# Side-chain changes in a nanobody designed against S-adenosylmethionine decarboxylase proenzyme

The target was S-adenosylmethionine decarboxylase proenzyme from Planctomycetota.

Target sequence: MALLGKHIILEMKGCCRDIINNVSSVKNILEKATEISNATLVDVICHHFSPYGITGVAILAESHISIHTWPEHEYAAVDIFLCGSTMNPHNAASYISQAFHAKETFTMELRRGDFLLHEAENSLPSIYP

Starting nanobody (both chains numbered sequentially): EVQLVESGGRLVRTGGSLRLSCAASGDTSNVLFMGWFRQAPGKEREVVAEIGVRTGTTWHADFVKGRFTISRDNAKNTVYLQMNSLKPEDTAVYYCAALGIGSSGRATYHWGQGTQVTVSS

Backbone model:
Amino acid sequence: MALLGKHIILEMKGCCRDIINNVSSVKNILEKATEISNATLVDVICHHFSPYGITGVAILAESHISIHTWPEHEYAAVDIFLCGSTMNPHNAASYISQAFHAKETFTMELRRGDFLLHEAENSLPSIYP
Amino acid sequence: EVQLVESGGRLVRTGGSLRLSCAASGDTSNVLFMGWFRQAPGKEREVVAEIGVRTGTTWHADFVKGRFTISRDNAKNTVYLQMNSLKPEDTAVYYCAALGIGSSGRATYHWGQGTQVTVSS
């Protein structure tokens, strides 16, 4: 059985302050990231926290892309969750990093639904401490 | 590889109009967006307007909204930037850009050499 989804956690340092604090820019970047990942956009909702910071979510047929920005730290945190086998969340992460002019990035990929794939054959590792 | 050739940059007076053109050639099969960026001396390159190659959807930066219009001729693989009501602040080198996905899956911008737009008082 294929994975239910891939979840990319993207950390971006050294972002352009003006871009990560601009609602029109963030919304456009999320919309383009959706097309780049081969996903289907349902809606984009962004909220600007005066004077600094944006939370944005692209609602996708295949899941979501979300962002929160801290212009005062030149930092943004993104999660990209895509559940289609034809989707490529790494394409979206690469684009987003370039679009915000991030000087440094860190990514981590999580497999979603893996817990369900192991249920019949063996014990899963504990996910509680 | 995509090749981009810009044209149309010149000196114009405040309030004037100008149309930039960018012809794309070479391997354009993986290009998803085309657009225009600009760079004034001492500033970072910034996006002005973009158009989706497949969708035709356009986006314009707030600082040019209502004054600049991006368009594309699909048959000629050419994008245009119609620039109206020009201001001295619009003075910059304007770059055509194409955003494509390479074989590695990485989104990559391809750039033209740039065309100078100068807006005088």

All structures and effects described here came from computational prediction rather than measurement.

1. The nanobody change p.Ala107Val, in CDR3, left predicted binding about the same. Valine kept the backbone hydrogen bond to target Gln98 and added packing against target Asn91 and Tyr95. The extra contact brought no evident benefit, and the starting design remained the baseline.

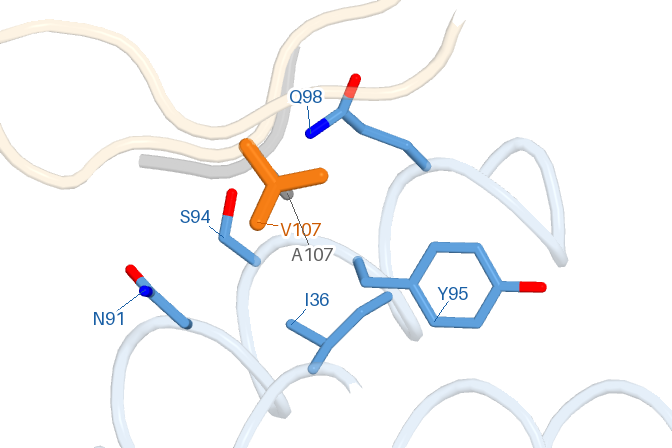
The p.Ala107Val site, with the old side chain in gray, the new one in orange, and target Ile36, Asn91, Ser94, Tyr95 and Gln98 in blue. Only one of the repeated predictions is pictured each time, with dashes for its possible hydrogen bonds; the text counts only contacts that most of the models share.

2. The mutant combining p.Phe33His in CDR1 with p.Gly105Ser in CDR3 was a far poorer predicted binder and was set aside. In the baseline, Phe33 lay against target Lys32 and Glu35, while Gly105 only grazed target Asn91. The mutant could not be placed reliably on the target, and neither change could be blamed individually.

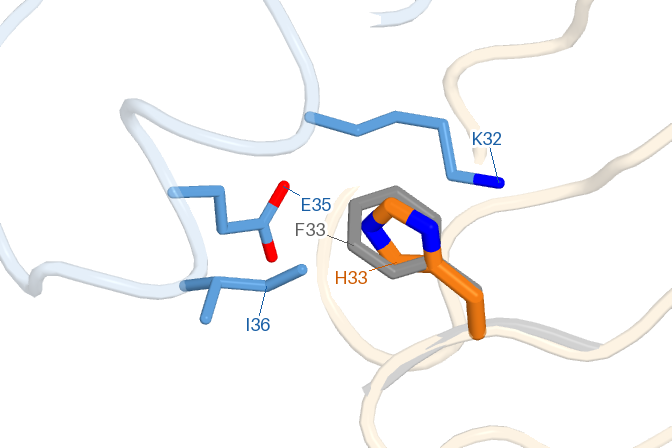
The p.Phe33His change, superimposed on the baseline pose beside target Lys32, Glu35 and Ile36.

3. On its own, p.Phe33Glu was expected to reduce affinity greatly and was not kept. No dependable binding mode emerged. Glutamate probably made a poor substitute for the ring's nonpolar packing, and its charge may have been repelled by target Glu35.

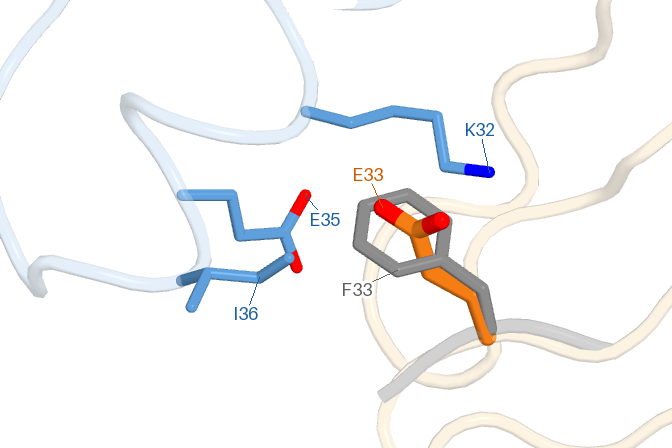
The p.Phe33Glu change, overlaid on the baseline pose with target Lys32, Glu35 and Ile36.

4. With p.Arg54Lys in CDR2 and p.Ala107Leu, predicted affinity was essentially unchanged, and the baseline stood. Lys54 hydrogen-bonded to target Asn38 in place of arginine's salt bridge to Glu35, while Leu107 made the same contacts as valine had. Binder Thr55 and Trp59 gained hydrogen bonds to target Glu35 and Glu31, respectively, but binder Glu44 and Glu50 lost theirs to target His101 and Asn28. Gains and losses may have cancelled.

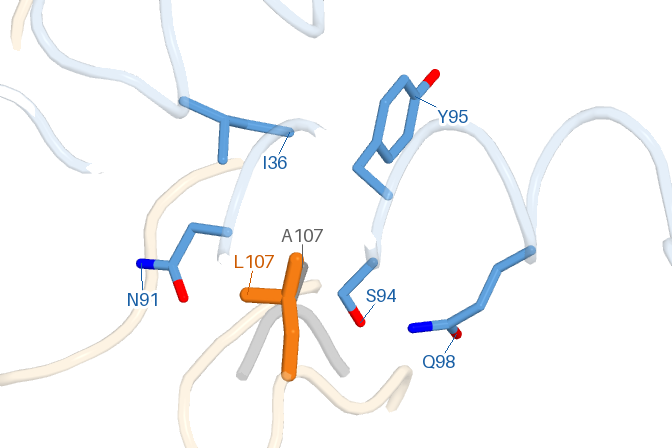
The p.Ala107Leu site among target Ile36, Asn91, Ser94, Tyr95 and Gln98.

5. The change p.Ala107Gln was predicted to destabilize the complex severely and was discarded. Alanine had bonded to target Gln98 through its backbone, whereas the mutant's placement was uncertain. Since valine and leucine had been tolerated, polarity near target Tyr95 seemed a likelier cause than bulk alone.

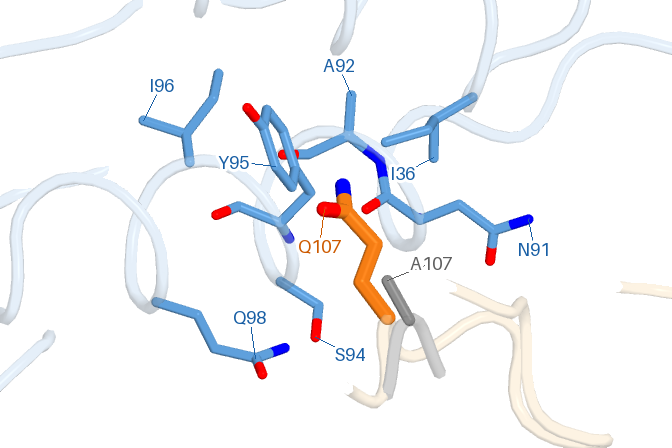
The p.Ala107Gln change on the baseline pose, with target residues including Asn91, Ser94, Tyr95 and Gln98.

6. Pairing p.Glu50Ser with p.Thr55His, both in CDR2, made predicted binding much weaker, and neither was retained. Binder Glu50 had formed a salt bridge with target Lys32 and a hydrogen bond to Asn28, whereas binder Thr55 scarcely reached target Glu35. Loss of the charge pair was a plausible cause, but the mutant gave no trustworthy structure and did not separate the changes.

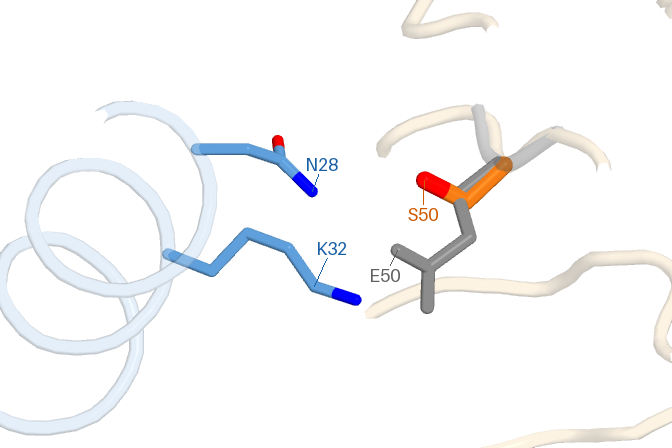
The p.Glu50Ser change, mapped onto the baseline pose near target Asn28 and Lys32.

7. The CDR3 change p.Ile101Arg was expected to enhance affinity greatly. Isoleucine had rested against target Asn91; arginine instead hydrogen-bonded to the backbone of target Glu35 and Ile36 and packed against Ile36 and Asn38. Its long, positive side chain plausibly suited the carbonyls exposed at the end of that helix. Binder Arg106 also gained a backbone hydrogen bond to target Asn91. This mutant became the baseline.

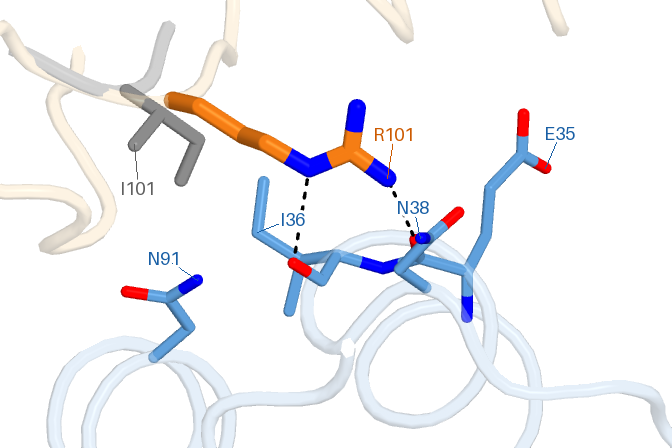
The p.Ile101Arg site with target Glu35, Ile36, Asn38 and Asn91.

8. Introducing p.Leu99Phe into CDR3 gave a much poorer predicted binder, so leucine stayed. Phenylalanine kept the packing against target Tyr95 and reached Ile36, but the nanobody shifted. Although binder Phe33 and Thr55 gained contacts, binder Leu32 lost its packing against target Glu35, and hydrogen bonds to target Asn28 and Ser24 disappeared. In this background, the larger ring apparently fitted only at a cost elsewhere.

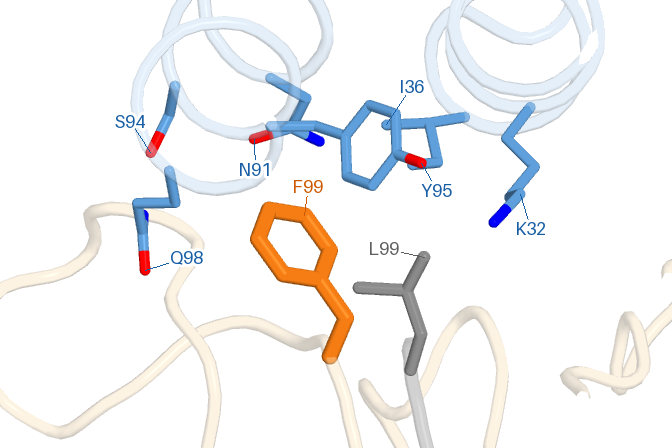
The p.Leu99Phe site, with target residues including Lys32, Ile36, Ser94 and Tyr95.

9. Together, p.Phe33Lys and p.Arg106Tyr were predicted to destabilize the complex greatly, and both were dropped. The mutant had no well-defined position on the target. Lysine may have been unfavorable beside target Lys32, or tyrosine may have disturbed the backbone bond from binder position 106 to target Asn91.

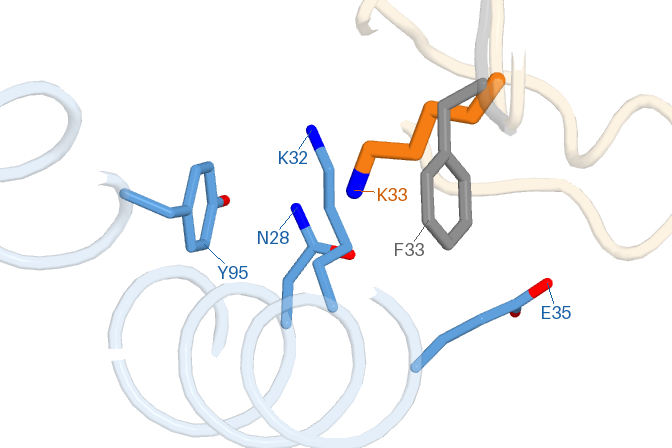
The p.Phe33Lys change, superimposed on the baseline pose with target Asn28, Lys32, Glu35 and Tyr95.

10. With p.Phe33Leu, predicted binding was stronger. Leucine preserved the packing against target Lys32 and Glu35 and extended it to Ile36. Binder Val53 and Arg54 gained hydrogen bonds around target Thr34 and Glu35, although those to target Asn28 and Ser24 were lost, as was packing between binder Leu32 and target Glu35. A smaller side chain that remained nonpolar may have let CDR2 settle closer to the helix. The change joined Arg101 in the baseline.

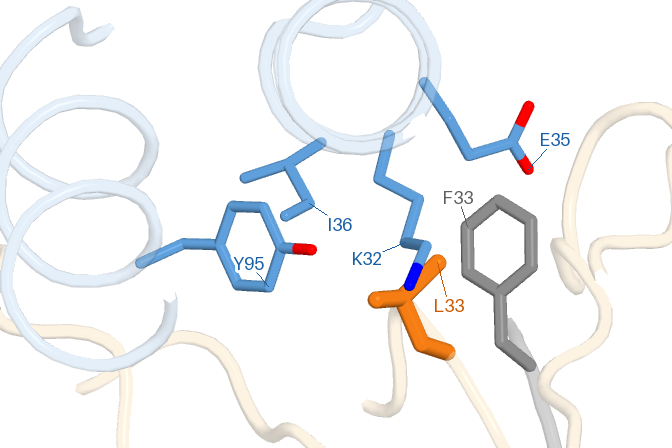
The p.Phe33Leu site beside target Lys32, Glu35, Ile36 and Tyr95.

11. The p.Glu50Tyr mutant had far weaker predicted binding and was not pursued. It removed the acidic partner of target Lys32 and yielded no reliable arrangement of the complex. Alongside the earlier serine mutant, this suggested that the salt bridge mattered, though tyrosine's bulk could also have contributed.

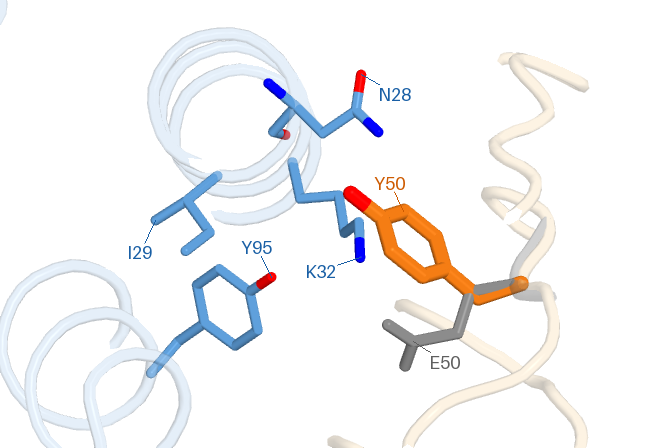
The p.Glu50Tyr change, overlaid on the baseline pose near target Asn28, Ile29, Lys32 and Tyr95.

12. In CDR2, p.Trp59Asn was expected to reduce affinity sharply, and the baseline was kept. Tryptophan had covered target Asn28, Glu31, Lys32 and Glu35 while hydrogen-bonding to Glu31. The mutant's contacts could not be established, but asparagine was presumably too small to replace that broad surface.

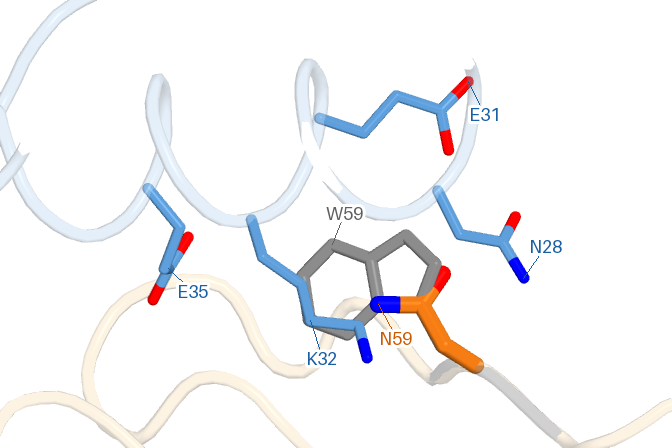
The p.Trp59Asn change on the baseline pose, with target Asn28, Glu31, Lys32 and Glu35.

13. The combination of p.Leu99Phe and p.Arg101Ser produced a better predicted binder, which became the baseline. Beforehand, binder Arg101 had been only brushing target Asn91, so little may have been lost when serine made no persistent contact. Phe99 added target Ser94 to leucine's packing against Ile36 and Tyr95. Binder Thr108 gained a hydrogen bond to target Gln98 and binder Tyr109 met target Tyr95, while binder Gly105 lost its backbone bond to target Asn91. The contrast with mutant 8 suggested that Leu33, Ser101 or both helped the nanobody accommodate the ring, but neither new change could be credited alone.

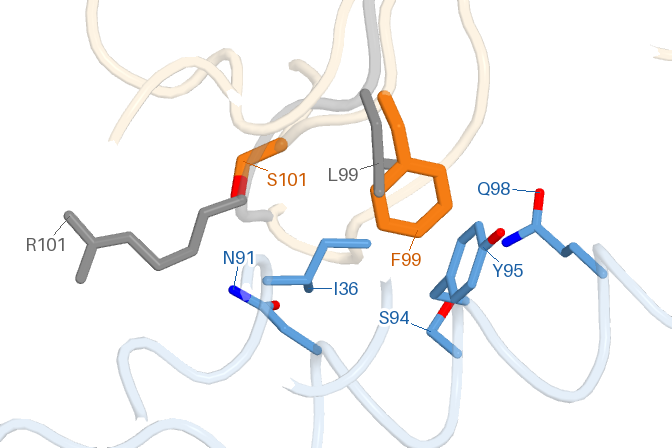
The p.Leu99Phe and p.Arg101Ser mutant, with target Ile36, Asn91, Ser94, Tyr95 and Gln98.

14. The change p.Arg54Tyr was predicted to destabilize the complex and was not adopted. Arginine had hydrogen-bonded to target Asn38 and to the backbone of Thr34, Glu35 and Ala39, whereas tyrosine made only marginal contact with Glu35. Given the earlier tolerance of lysine in a double mutant, this helix end appeared to suit a flexible, positive hydrogen-bond donor.

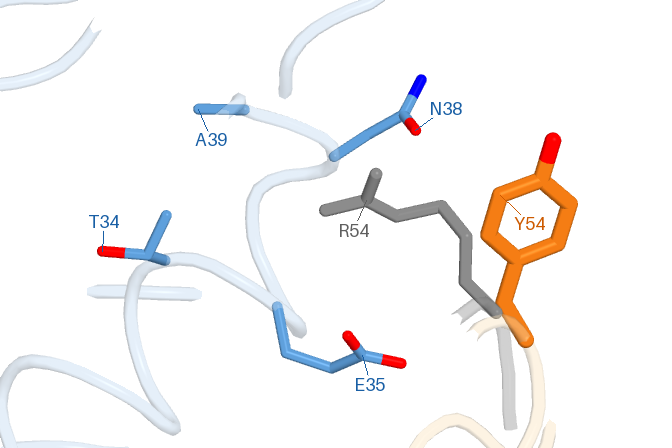
The p.Arg54Tyr site near target Thr34, Glu35, Asn38 and Ala39.

15. In CDR1, p.Leu32Gln made little difference to predicted binding, so leucine remained. Glutamine kept the packing against target Ile36 and added hydrogen bonds to its backbone and to target Asn91. Binder Arg106 and Ala107 also gained contacts. These additions did not explain the neutral outcome.

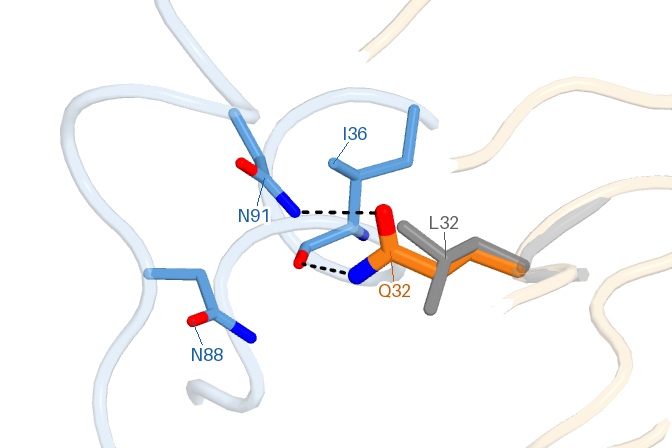
The p.Leu32Gln site with target Ile36, Asn88 and Asn91.

The best design overall was mutant 13, a far better predicted binder than the starting nanobody, with a confidently modelled interface. Relative to the start, it carried p.Phe33Leu, p.Leu99Phe and p.Ile101Ser.

Final sequence: EVQLVESGGRLVRTGGSLRLSCAASGDTSNVLLMGWFRQAPGKEREVVAEIGVRTGTTWHADFVKGRFTISRDNAKNTVYLQMNSLKPEDTAVYYCAAFGSGSSGRATYHWGQGTQVTVSS

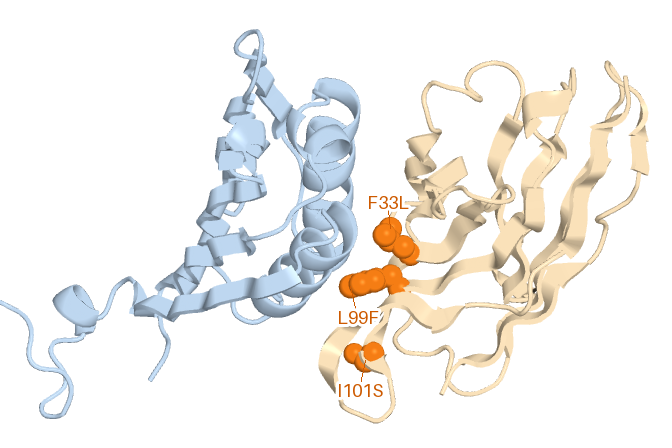
The whole final complex, with the target in pale blue, the binder in pale orange and side chains differing from the start as orange spheres.

Overall, the predictions favored a binder that engaged two target helices. Along the helix bearing Lys32 and Glu35, they preferred an acidic side chain at binder position 50, a broad aromatic at 59 and a long, positive donor at 54, supported by hydrogen bonds from binder Val53 and Thr55. Against target Ile36 and Tyr95, they favored nonpolar packing from binder Leu33 and Phe99, the latter only in the company of Leu33 and Ser101. Binder residues 107 to 109 lined the second helix at target Ser94, Tyr95 and Gln98, with alanine sufficient at 107.

The predictions argued against polar or charged residues at binder position 33, glutamine at 107, tyrosine at 54, and the loss of Glu50 or Trp59. Extra contacts at binder positions 32 and 107 did not in themselves improve predicted binding.